# Side-chain changes at the interface of a nanobody and an Hpt domain-containing protein

The starting design was a 115-residue nanobody (VHH) modelled against a mostly helical surface of an Hpt domain-containing protein from Thalassococcus.

Target sequence, possibly a single domain of the protein: MMSGQSTLEEGLSRIRQSFVTRLSGYSVDLLAFLAAPSSIETVDSALFALHKISGSAATLGFSELGMQSKQAEEILREDLTKYAYPSDISVDAVRVVYLTSQEILDASA

Starting nanobody: QVQLQESGGGLVQAGGSLRLSCAASGSTVRGKQMTWYRQAPGKQREWVATMLSNGRTFYASSVEGRFTLSRDNAKNTVYLQMNSLKPEDTAVYYCNLLRGAVGYWGQGTQVTVSS

Here is the predicted structure of the unmutated complex.
Amino acid sequence: MMSGQSTLEEGLSRIRQSFVTRLSGYSVDLLAFLAAPSSIETVDSALFALHKISGSAATLGFSELGMQSKQAEEILREDLTKYAYPSDISVDAVRVVYLTSQEILDASA
Amino acid sequence: QVQLQESGGGLVQAGGSLRLSCAASGSTVRGKQMTWYRQAPGKQREWVATMLSNGRTFYASSVEGRFTLSRDNAKNTVYLQMNSLKPEDTAVYYCNLLRGAVGYWGQGTQVTVSS
């Protein structure tokens, strides 16, 4: 069985693995935010990570992570507008994205 | 196919307690990330509690100290014990099971806390 039979499956697997690799880097940014949520630098890098995850995760089959990331990004942006600092609700929302990311990364190892 | 069924919701007075159940079929709850969410009318879905694959638990700040997540592998069920309930806890509660890359959802169970 030589030609074409798994080309689509190989392509999807490659795209998912590329996402998992990037998720590892985003996960570091989320952890930094959780360790120091009042830092402008960690907030900015967390927002970037959440945006990237929410933009691609669902279409690659990581639907739960995608939904969590979209919600966390929305909550965090609203907090920054209203209070100029992340609330406990924002920190909680980012924490669940981080926890789910770690489960996905561990399952991929 | 993985299916989740929540139960145990109902009407309770403030200060009261309820225990929600999430029974799974088509997958074990053992070794899975299990999460409870809730959604009140007109609001975004809110994370409540997560049990990791290794059994460690984490709680939203609004429920920490009042809610306890536990797992019974023999019954393939996860429980959310909710104590000291407040009207703000009124919502539909959803259970989620993460299996690999895919999250599975139940239909939800209504919790109503009257003052």
């Amino acid at each position: 069985m030589m030609s074409g039979q798994s080309t689509l499956e190989e392509g999807l697997s490659r795209i998912r693995q590329s996402f998992v690799t990037r998720l590892s880097g985003y996960s570091v940014d989320l952890l930094a935010f959780l360790a120091a949520p009042s830092s402008i630098e960690t907030v900015d890098s967390a927002l970037f990570a959440l945006h990237k995850i929410s933009g691609s995760a669902a279409t690659l089959g990581f639907s739960e992570l995608g939904m969590q990331s979209k919600q966390a990004e929305e909550i965090l942006r609203e907090d920054l507008t209203k209070y100029a600092y992340p609330s406990d609700i924002s920190v909680d929302a980012v924490r669940v994205v981080y926890l789910t990311s770690q489960e996905i990364l561990d399952a991929s190892a | 196919q993985v299916q989740l069924q929540e139960s145990g919701g109902g009407l309770v007075q403030a200060g009261g307690s309820l225990r929600l159940s999430c029974a799974a079929s088509g997958s074990t709850v053992r070794g899975k990330q299990m999460t409870w969410y809730r959604q009140a009318p007109g609001k975004q879905r809110e994370w409540v509690a997560t049990m990791l694959s290794n059994g460690r638990t984490f709680y939203a700040s609004s429920v920490e100290g009042r809610f306890t997540l536990s797992r019974d592998n023999a019954k393939n069920t996860v429980y959310l014990q909710m104590n000291s309930l407040k009207p703000e806890d009124t919502a539909v509660y959803y259970c989620n099971l993460l299996r690999g890359a895919v999250g599975y959802w139940g239909q939800g169970t209504q919790v109503t806390v009257s003052s």

Residues are numbered sequentially along each chain, not by an antibody scheme. Every structure and outcome described here was computed, and none was confirmed by experiment.

The nanobody used its framework as well as its three variable loops, the CDRs. Its Tyr37, Asn96 and Trp105 hydrogen-bonded to target Glu64, while its Trp47, Thr50, Leu52 and Phe58 covered the area around target Val96 and Leu99. Further along that helix, binder Gln33 hydrogen-bonded to target Thr100, and binder Ser53 to target Glu103.

## Trial 1: Leucine 98 to methionine

Binder Leu98, in CDR3, only grazed target Glu64, Thr100 and Glu103. With methionine in its place, predicted binding was greatly improved over the starting design, and the variant became the running best.

Met98 settled against target Glu64 and Thr100. Methionine is longer and more flexible than branched leucine, so it probably filled space that leucine could not reach.

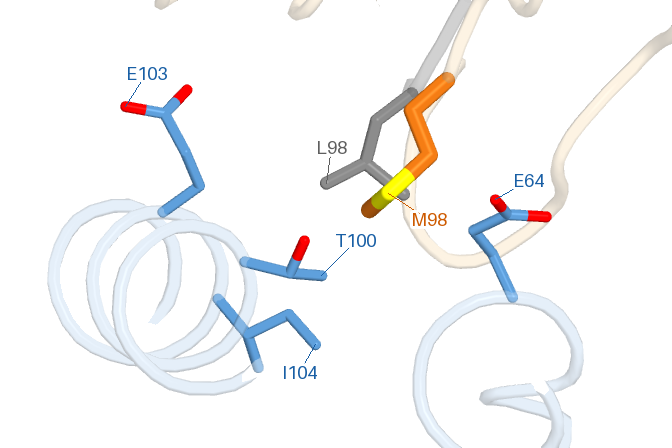
Leucine 98 to methionine, with the old side chain in gray, the new one in orange, and target Glu64, Thr100, Glu103 and Ile104 in blue. These views use one predicted model apiece and draw its polar contacts as dashes; a bond that most other predictions lack is treated as absent in the text.

## Trial 2: Asparagine 96 to lysine

Asn96, also in the binder's CDR3, hydrogen-bonded to target Glu64. The lysine variant scored far below the running best and was set aside.

It could not be placed reliably on the target. A positive charge might seem a natural partner for glutamate, but lysine may have been too long to reproduce the bond made by the short amide.

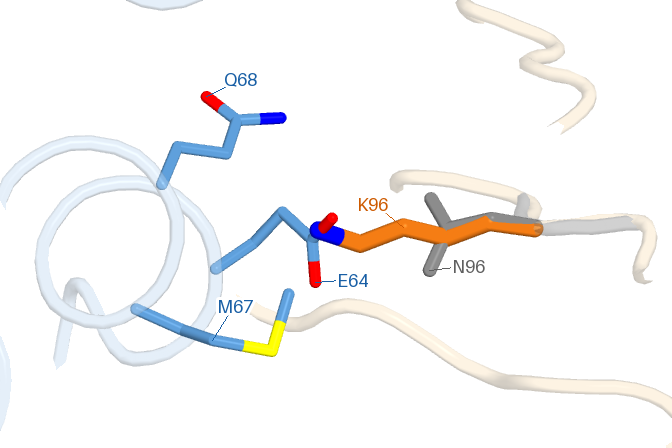
Asparagine 96 to lysine, laid onto the earlier design's pose beside target Glu64, Met67 and Gln68.

## Trial 3: Alanine 101 to methionine

Binder Ala101, in CDR3, rested against Phe62 in a target loop. Methionine left predicted binding essentially unchanged, so alanine stayed.

Met101 touched target Arg16, Gly61 and Phe62, and its backbone hydrogen-bonded to that of target Ser63. These added contacts did not explain the flat result, though the cost of ordering a flexible side chain may have offset them.

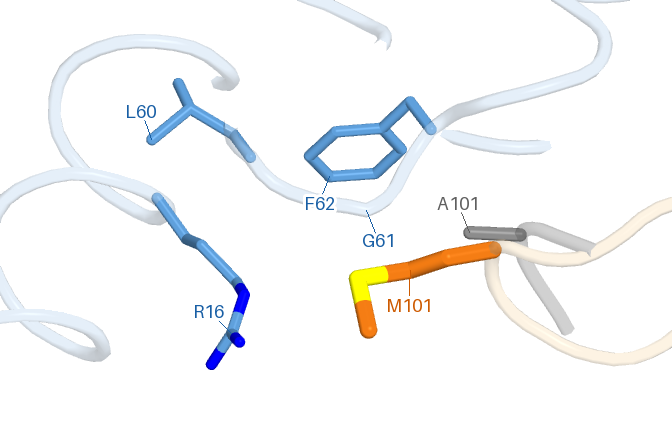
Alanine 101 to methionine, with target Arg16, Leu60, Gly61 and Phe62.

## Trial 4: Glycine 103 to phenylalanine

The binder's Gly103, in CDR3, lightly brushed target Ser63 and Glu64. Phenylalanine here was predicted to be severely damaging and was not kept.

No dependable binding arrangement emerged. The ring may have lacked room, or the loop may have needed a backbone shape that glycine adopts more easily.

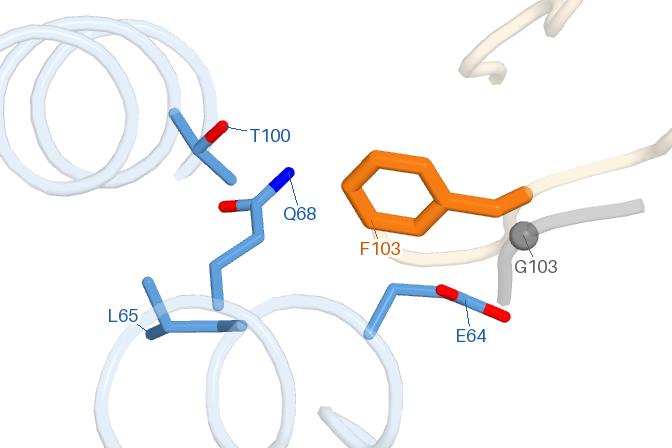
Glycine 103 to phenylalanine, with target Glu64, Leu65, Gln68 and Thr100.

## Trial 5: Serine 53 to methionine

Binder Ser53, in CDR2, hydrogen-bonded to target Glu103 through both its backbone and its side chain. Predicted affinity was far lower with methionine, and the running best stood.

The variant's position on the target was uncertain. A hydroxyl and a backbone NH can hold a carboxylate together, and losing the hydroxyl probably undid that grip.

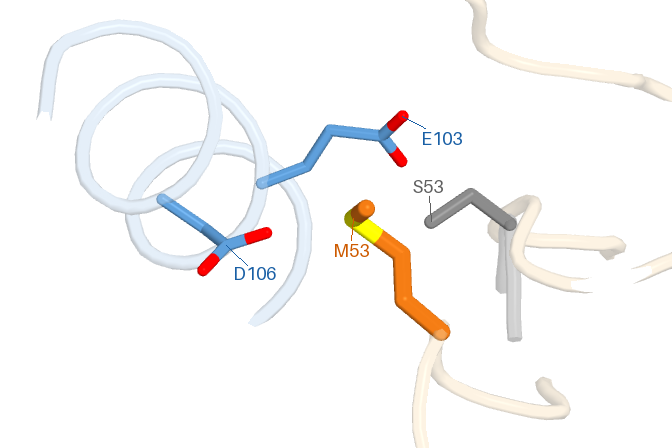
Serine 53 to methionine, with target Glu103 and Asp106.

## Trial 6: Serine 53 to glycine

This change removed the side chain with which binder Ser53 bonded to target Glu103. It was predicted to weaken binding sharply, so serine remained.

The complex could not be modelled with confidence. Since glycine adds no bulk, crowding alone could not account for both results at this position, which pointed again to the missing hydroxyl.

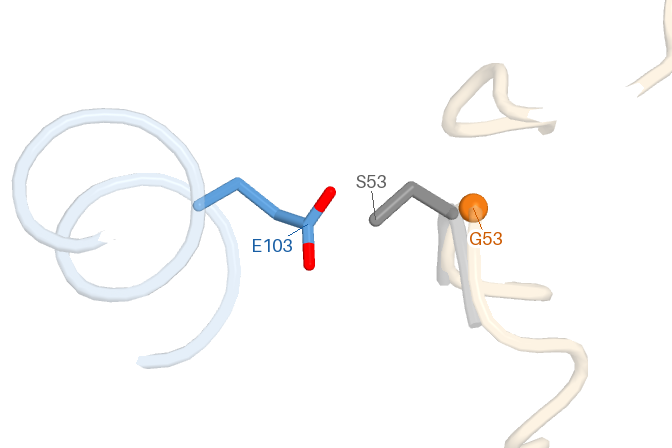
Serine 53 to glycine, laid onto the earlier design's pose beside target Glu103.

## Trial 7: Serine 53 to histidine

Histidine, which can donate a hydrogen bond, next replaced binder Ser53 opposite target Glu103. This variant scored far below the running best and was dropped.

Its contacts could not be established. The ring holds its donor atoms further from the backbone than serine does, so polarity without the matching geometry was apparently insufficient.

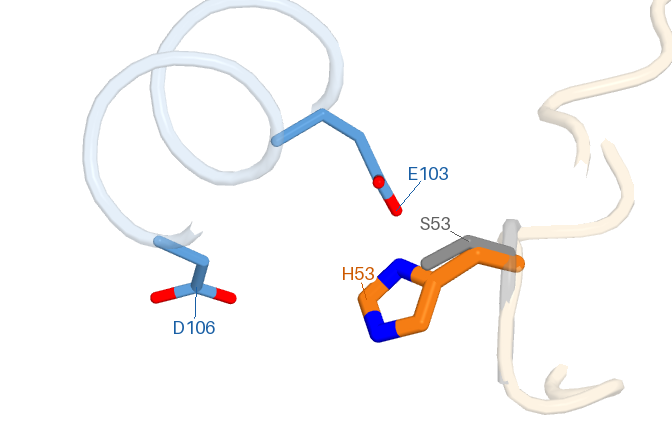
Serine 53 to histidine, with target Glu103 and Asp106.

## Trial 8: Asparagine 96 to glutamate

Binder Asn96, a hydrogen-bond partner of target Glu64, was exchanged for an acidic residue. Predicted binding was greatly reduced, and asparagine was retained.

No reliable placement was found. Repulsion from target Glu64 was plausible, but lysine had also fared badly. The simplest shared explanation was that the site needed a short, neutral hydrogen-bond donor.

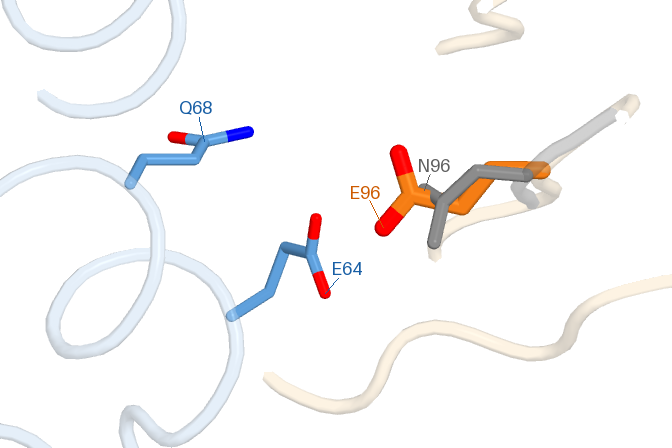
Asparagine 96 to glutamate, with target Glu64 and Gln68.

## Trial 9: Leucine 52 to proline

Leu52, in the binder's CDR2, lay against target Leu99 and Glu103. Proline was predicted to be advantageous, and it joined Met98 in the running best.

Pro52 itself only skimmed target Glu103, but binder Met98 gained packing against that residue. Proline restricts the backbone and may have steadied the loop carrying Ser53, so the benefit was probably indirect.

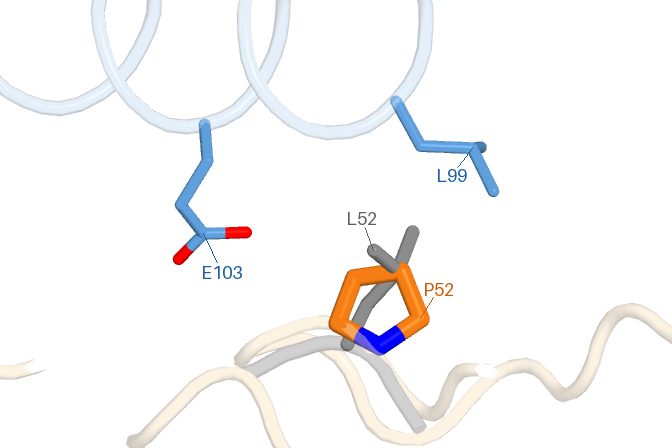
Leucine 52 to proline, with target Leu99 and Glu103.

## Trial 10: Phenylalanine 58 to isoleucine

Binder Phe58, in CDR2, leaned on target Leu99. With isoleucine, predicted affinity was lower, and the change was not carried forward.

The nanobody shifted, and Ile58 met target Asp92, Arg95 and Val96 instead. Binder Trp47 left target Asp92 and Arg95 and engaged Gln71, binder Arg45 lost its backbone hydrogen bond to that glutamine, and binder Tyr37 picked up target Met67. The aromatic ring had probably helped hold the nanobody in register along the helix.

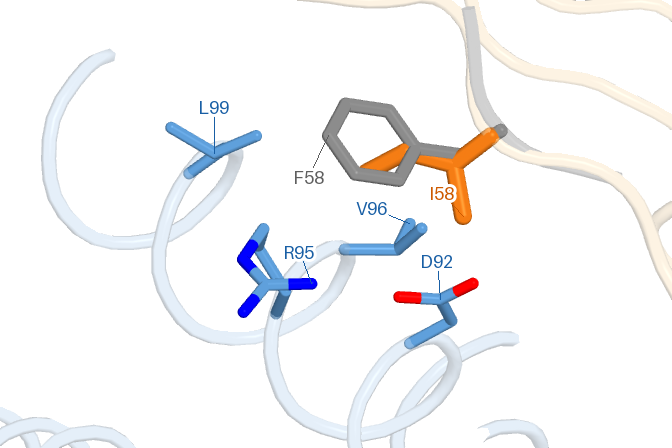
Phenylalanine 58 to isoleucine, with the old binder laid onto the new pose near target Asp92, Arg95, Val96 and Leu99.

## Trial 11: Methionine 98 to arginine

Binder Met98 by now nestled among target Glu64, Thr100 and Glu103. Arginine was predicted to weaken binding greatly, so methionine stayed.

The prediction gave no trustworthy complex. Despite the flanking glutamates, this spot seemed to suit a slender nonpolar side chain, perhaps because a bulky charged group is hard to fit and costly to remove from water.

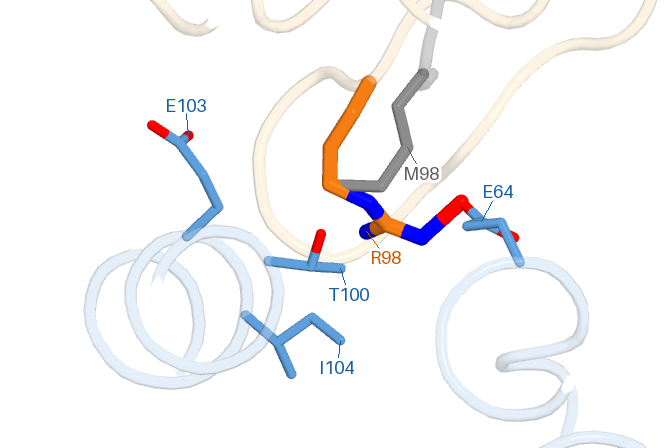
Methionine 98 to arginine, with target Glu64, Thr100, Glu103 and Ile104.

## Trial 12: Glutamine 33 to arginine

In CDR1, binder Gln33 hydrogen-bonded to target Thr100 and lay against Glu103. The arginine variant scored far below the running best and was discarded.

How it would sit was unresolved. Arginine probably could not reproduce the amide's bond to the threonine, and a nearby negative charge did not appear to compensate.

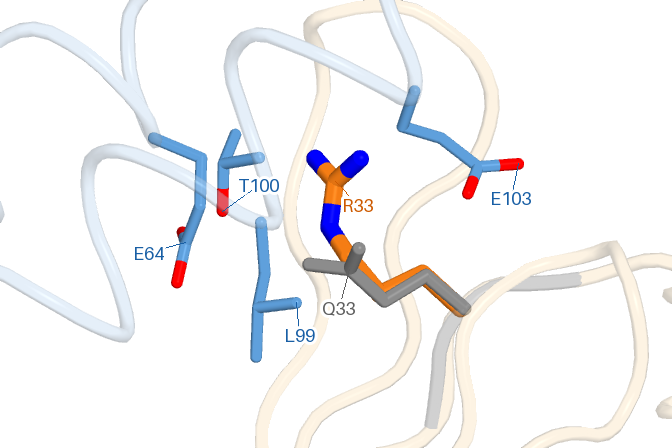
Glutamine 33 to arginine, laid onto the earlier design's pose near target Glu64, Leu99, Thr100 and Glu103.

## Trial 13: Serine 53 to asparagine

Binder Ser53, now following Pro52, still held target Glu103 by backbone and side chain. Asparagine was predicted to be highly damaging and was not adopted.

This variant had no well-defined position on the target. Even a fairly small donor did not stand in for serine, suggesting that the exact reach of the hydroxyl mattered.

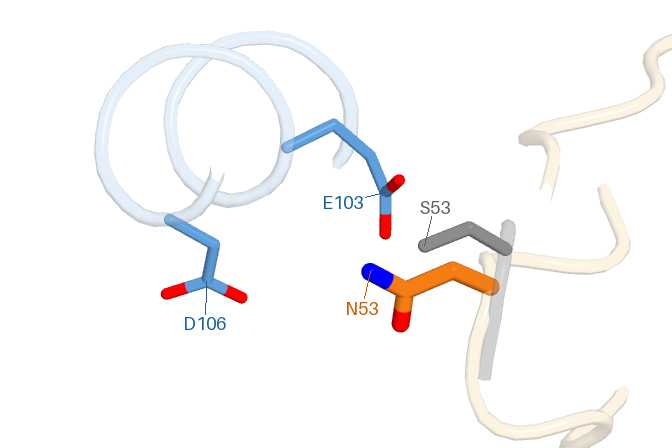
Serine 53 to asparagine, with target Glu103 and Asp106.

## Trial 14: Proline 52 to lysine

Binder Pro52 made only glancing contact with target Glu103. Lysine greatly reduced predicted binding, and proline was kept.

The modelled complex was too uncertain to interpret. Lost rigidity was unlikely to be the whole cause, because leucine had supported a defined interface. Lysine may also have brought its charge too near the nonpolar surface around target Leu99.

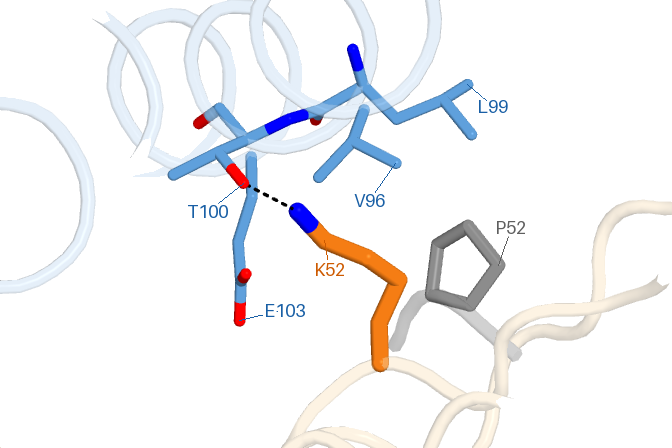
Proline 52 to lysine, with target Val96, Leu99, Thr100 and Glu103.

## Trial 15: Alanine 101 to glycine

This change removed the methyl group of binder Ala101, the CDR3 residue resting on target Phe62. It was predicted to strengthen binding greatly, and Gly101 entered the running best alongside Pro52 and Met98.

Gly101 formed backbone-to-backbone hydrogen bonds with target Ser63 and Glu64. Elsewhere, binder Trp47 gained contact with target Leu99, while binder Arg45 lost contact with target Met67. Glycine's freedom probably let the loop pair more closely with the target's main chain. Methionine here had bonded to target Ser63 but not to Glu64.

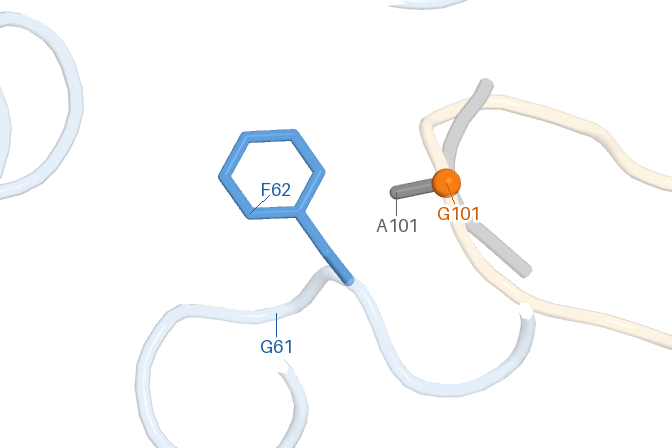
Alanine 101 to glycine, with target Gly61 and Phe62.

## Trial 16: Glycine 31 to isoleucine

Binder Gly31, in CDR1, scarcely reached target Glu103. Predicted affinity was far lower with isoleucine, so the running best was retained.

No convincing placement resulted, and so faint an original contact did not explain the loss. A bulky side chain branched next to the backbone may have distorted the loop.

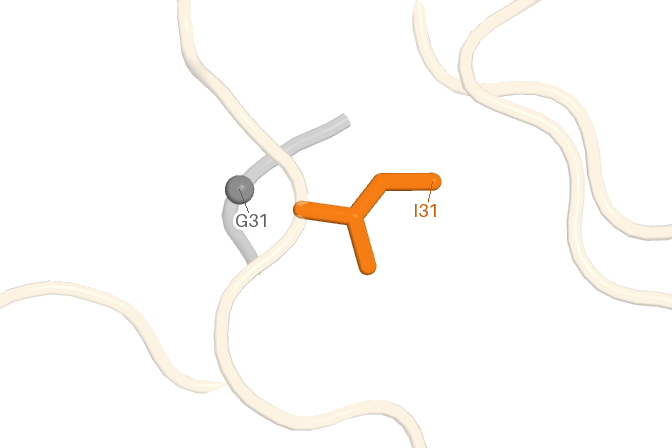
Glycine 31 to isoleucine, with no target residue close enough to be drawn.

## Trial 17: Glycine 31 to asparagine

The same binder glycine, at the fringe of target Glu103, was changed to asparagine. This was predicted to be tolerated, scoring about level with the running best, which kept its glycine.

Asn31 likewise only grazed target Glu103, and binder Trp47 lost its contact with target Leu99. Asparagine adopts glycine-like backbone angles much more readily than isoleucine, which could explain the difference between them.

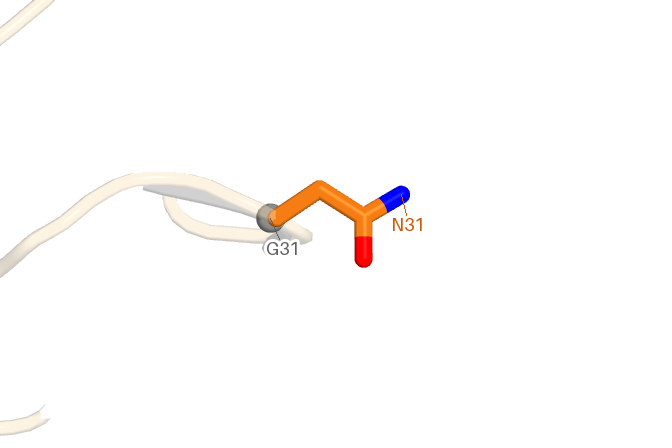
Glycine 31 to asparagine, with no target residue near enough to appear.

## The final design and what the target wants

The best design overall came from trial 15 and combined leucine 52 to proline, leucine 98 to methionine and alanine 101 to glycine. Its predicted binding was greatly improved over the start, and its interface was modelled with confidence.

Final nanobody: QVQLQESGGGLVQAGGSLRLSCAASGSTVRGKQMTWYRQAPGKQREWVATMPSNGRTFYASSVEGRFTLSRDNAKNTVYLQMNSLKPEDTAVYYCNLMRGGVGYWGQGTQVTVSS

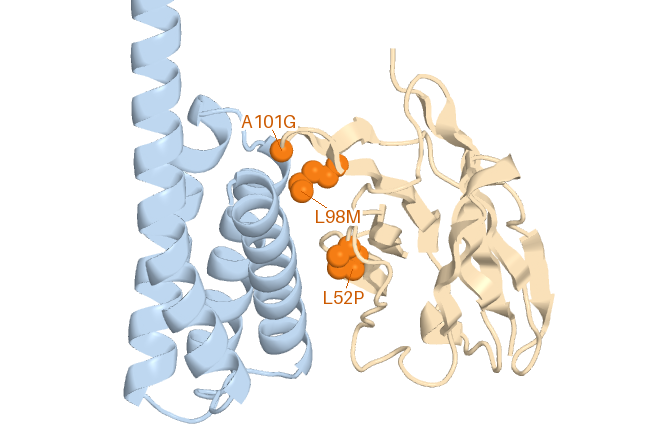
The whole final complex, with the target in pale blue, the binder in pale orange and the side chains that differ from the start as orange spheres.

The predictions favored neutral, precisely placed hydrogen-bond partners on the binder: Ser53 for target Glu103, Asn96 for target Glu64 and Gln33 for target Thr100. For packing, they favored a flexible, nonpolar methionine at binder position 98, between the target's glutamates, and an aromatic ring at position 58, over target Leu99. Binder loop shape also appeared to count, with proline preferred at 52, glycine at 101 and 103, and either glycine or asparagine at 31. Binder Tyr37, Arg45, Trp47, Thr50, Ser61 and Trp105 completed the interface but were never varied.

The predictions disfavored replacing binder Ser53 and putting large hydrophobic side chains at binder positions 31 or 103. They also argued against simple charge matching. Although the target site was acidic, lysine at binder position 52 or 96 and arginine at 33 or 98 were all predicted to weaken binding greatly, as was glutamate at 96. In these models, the target was best met by uncharged side chains that fitted closely and by a loop able to pair with its backbone.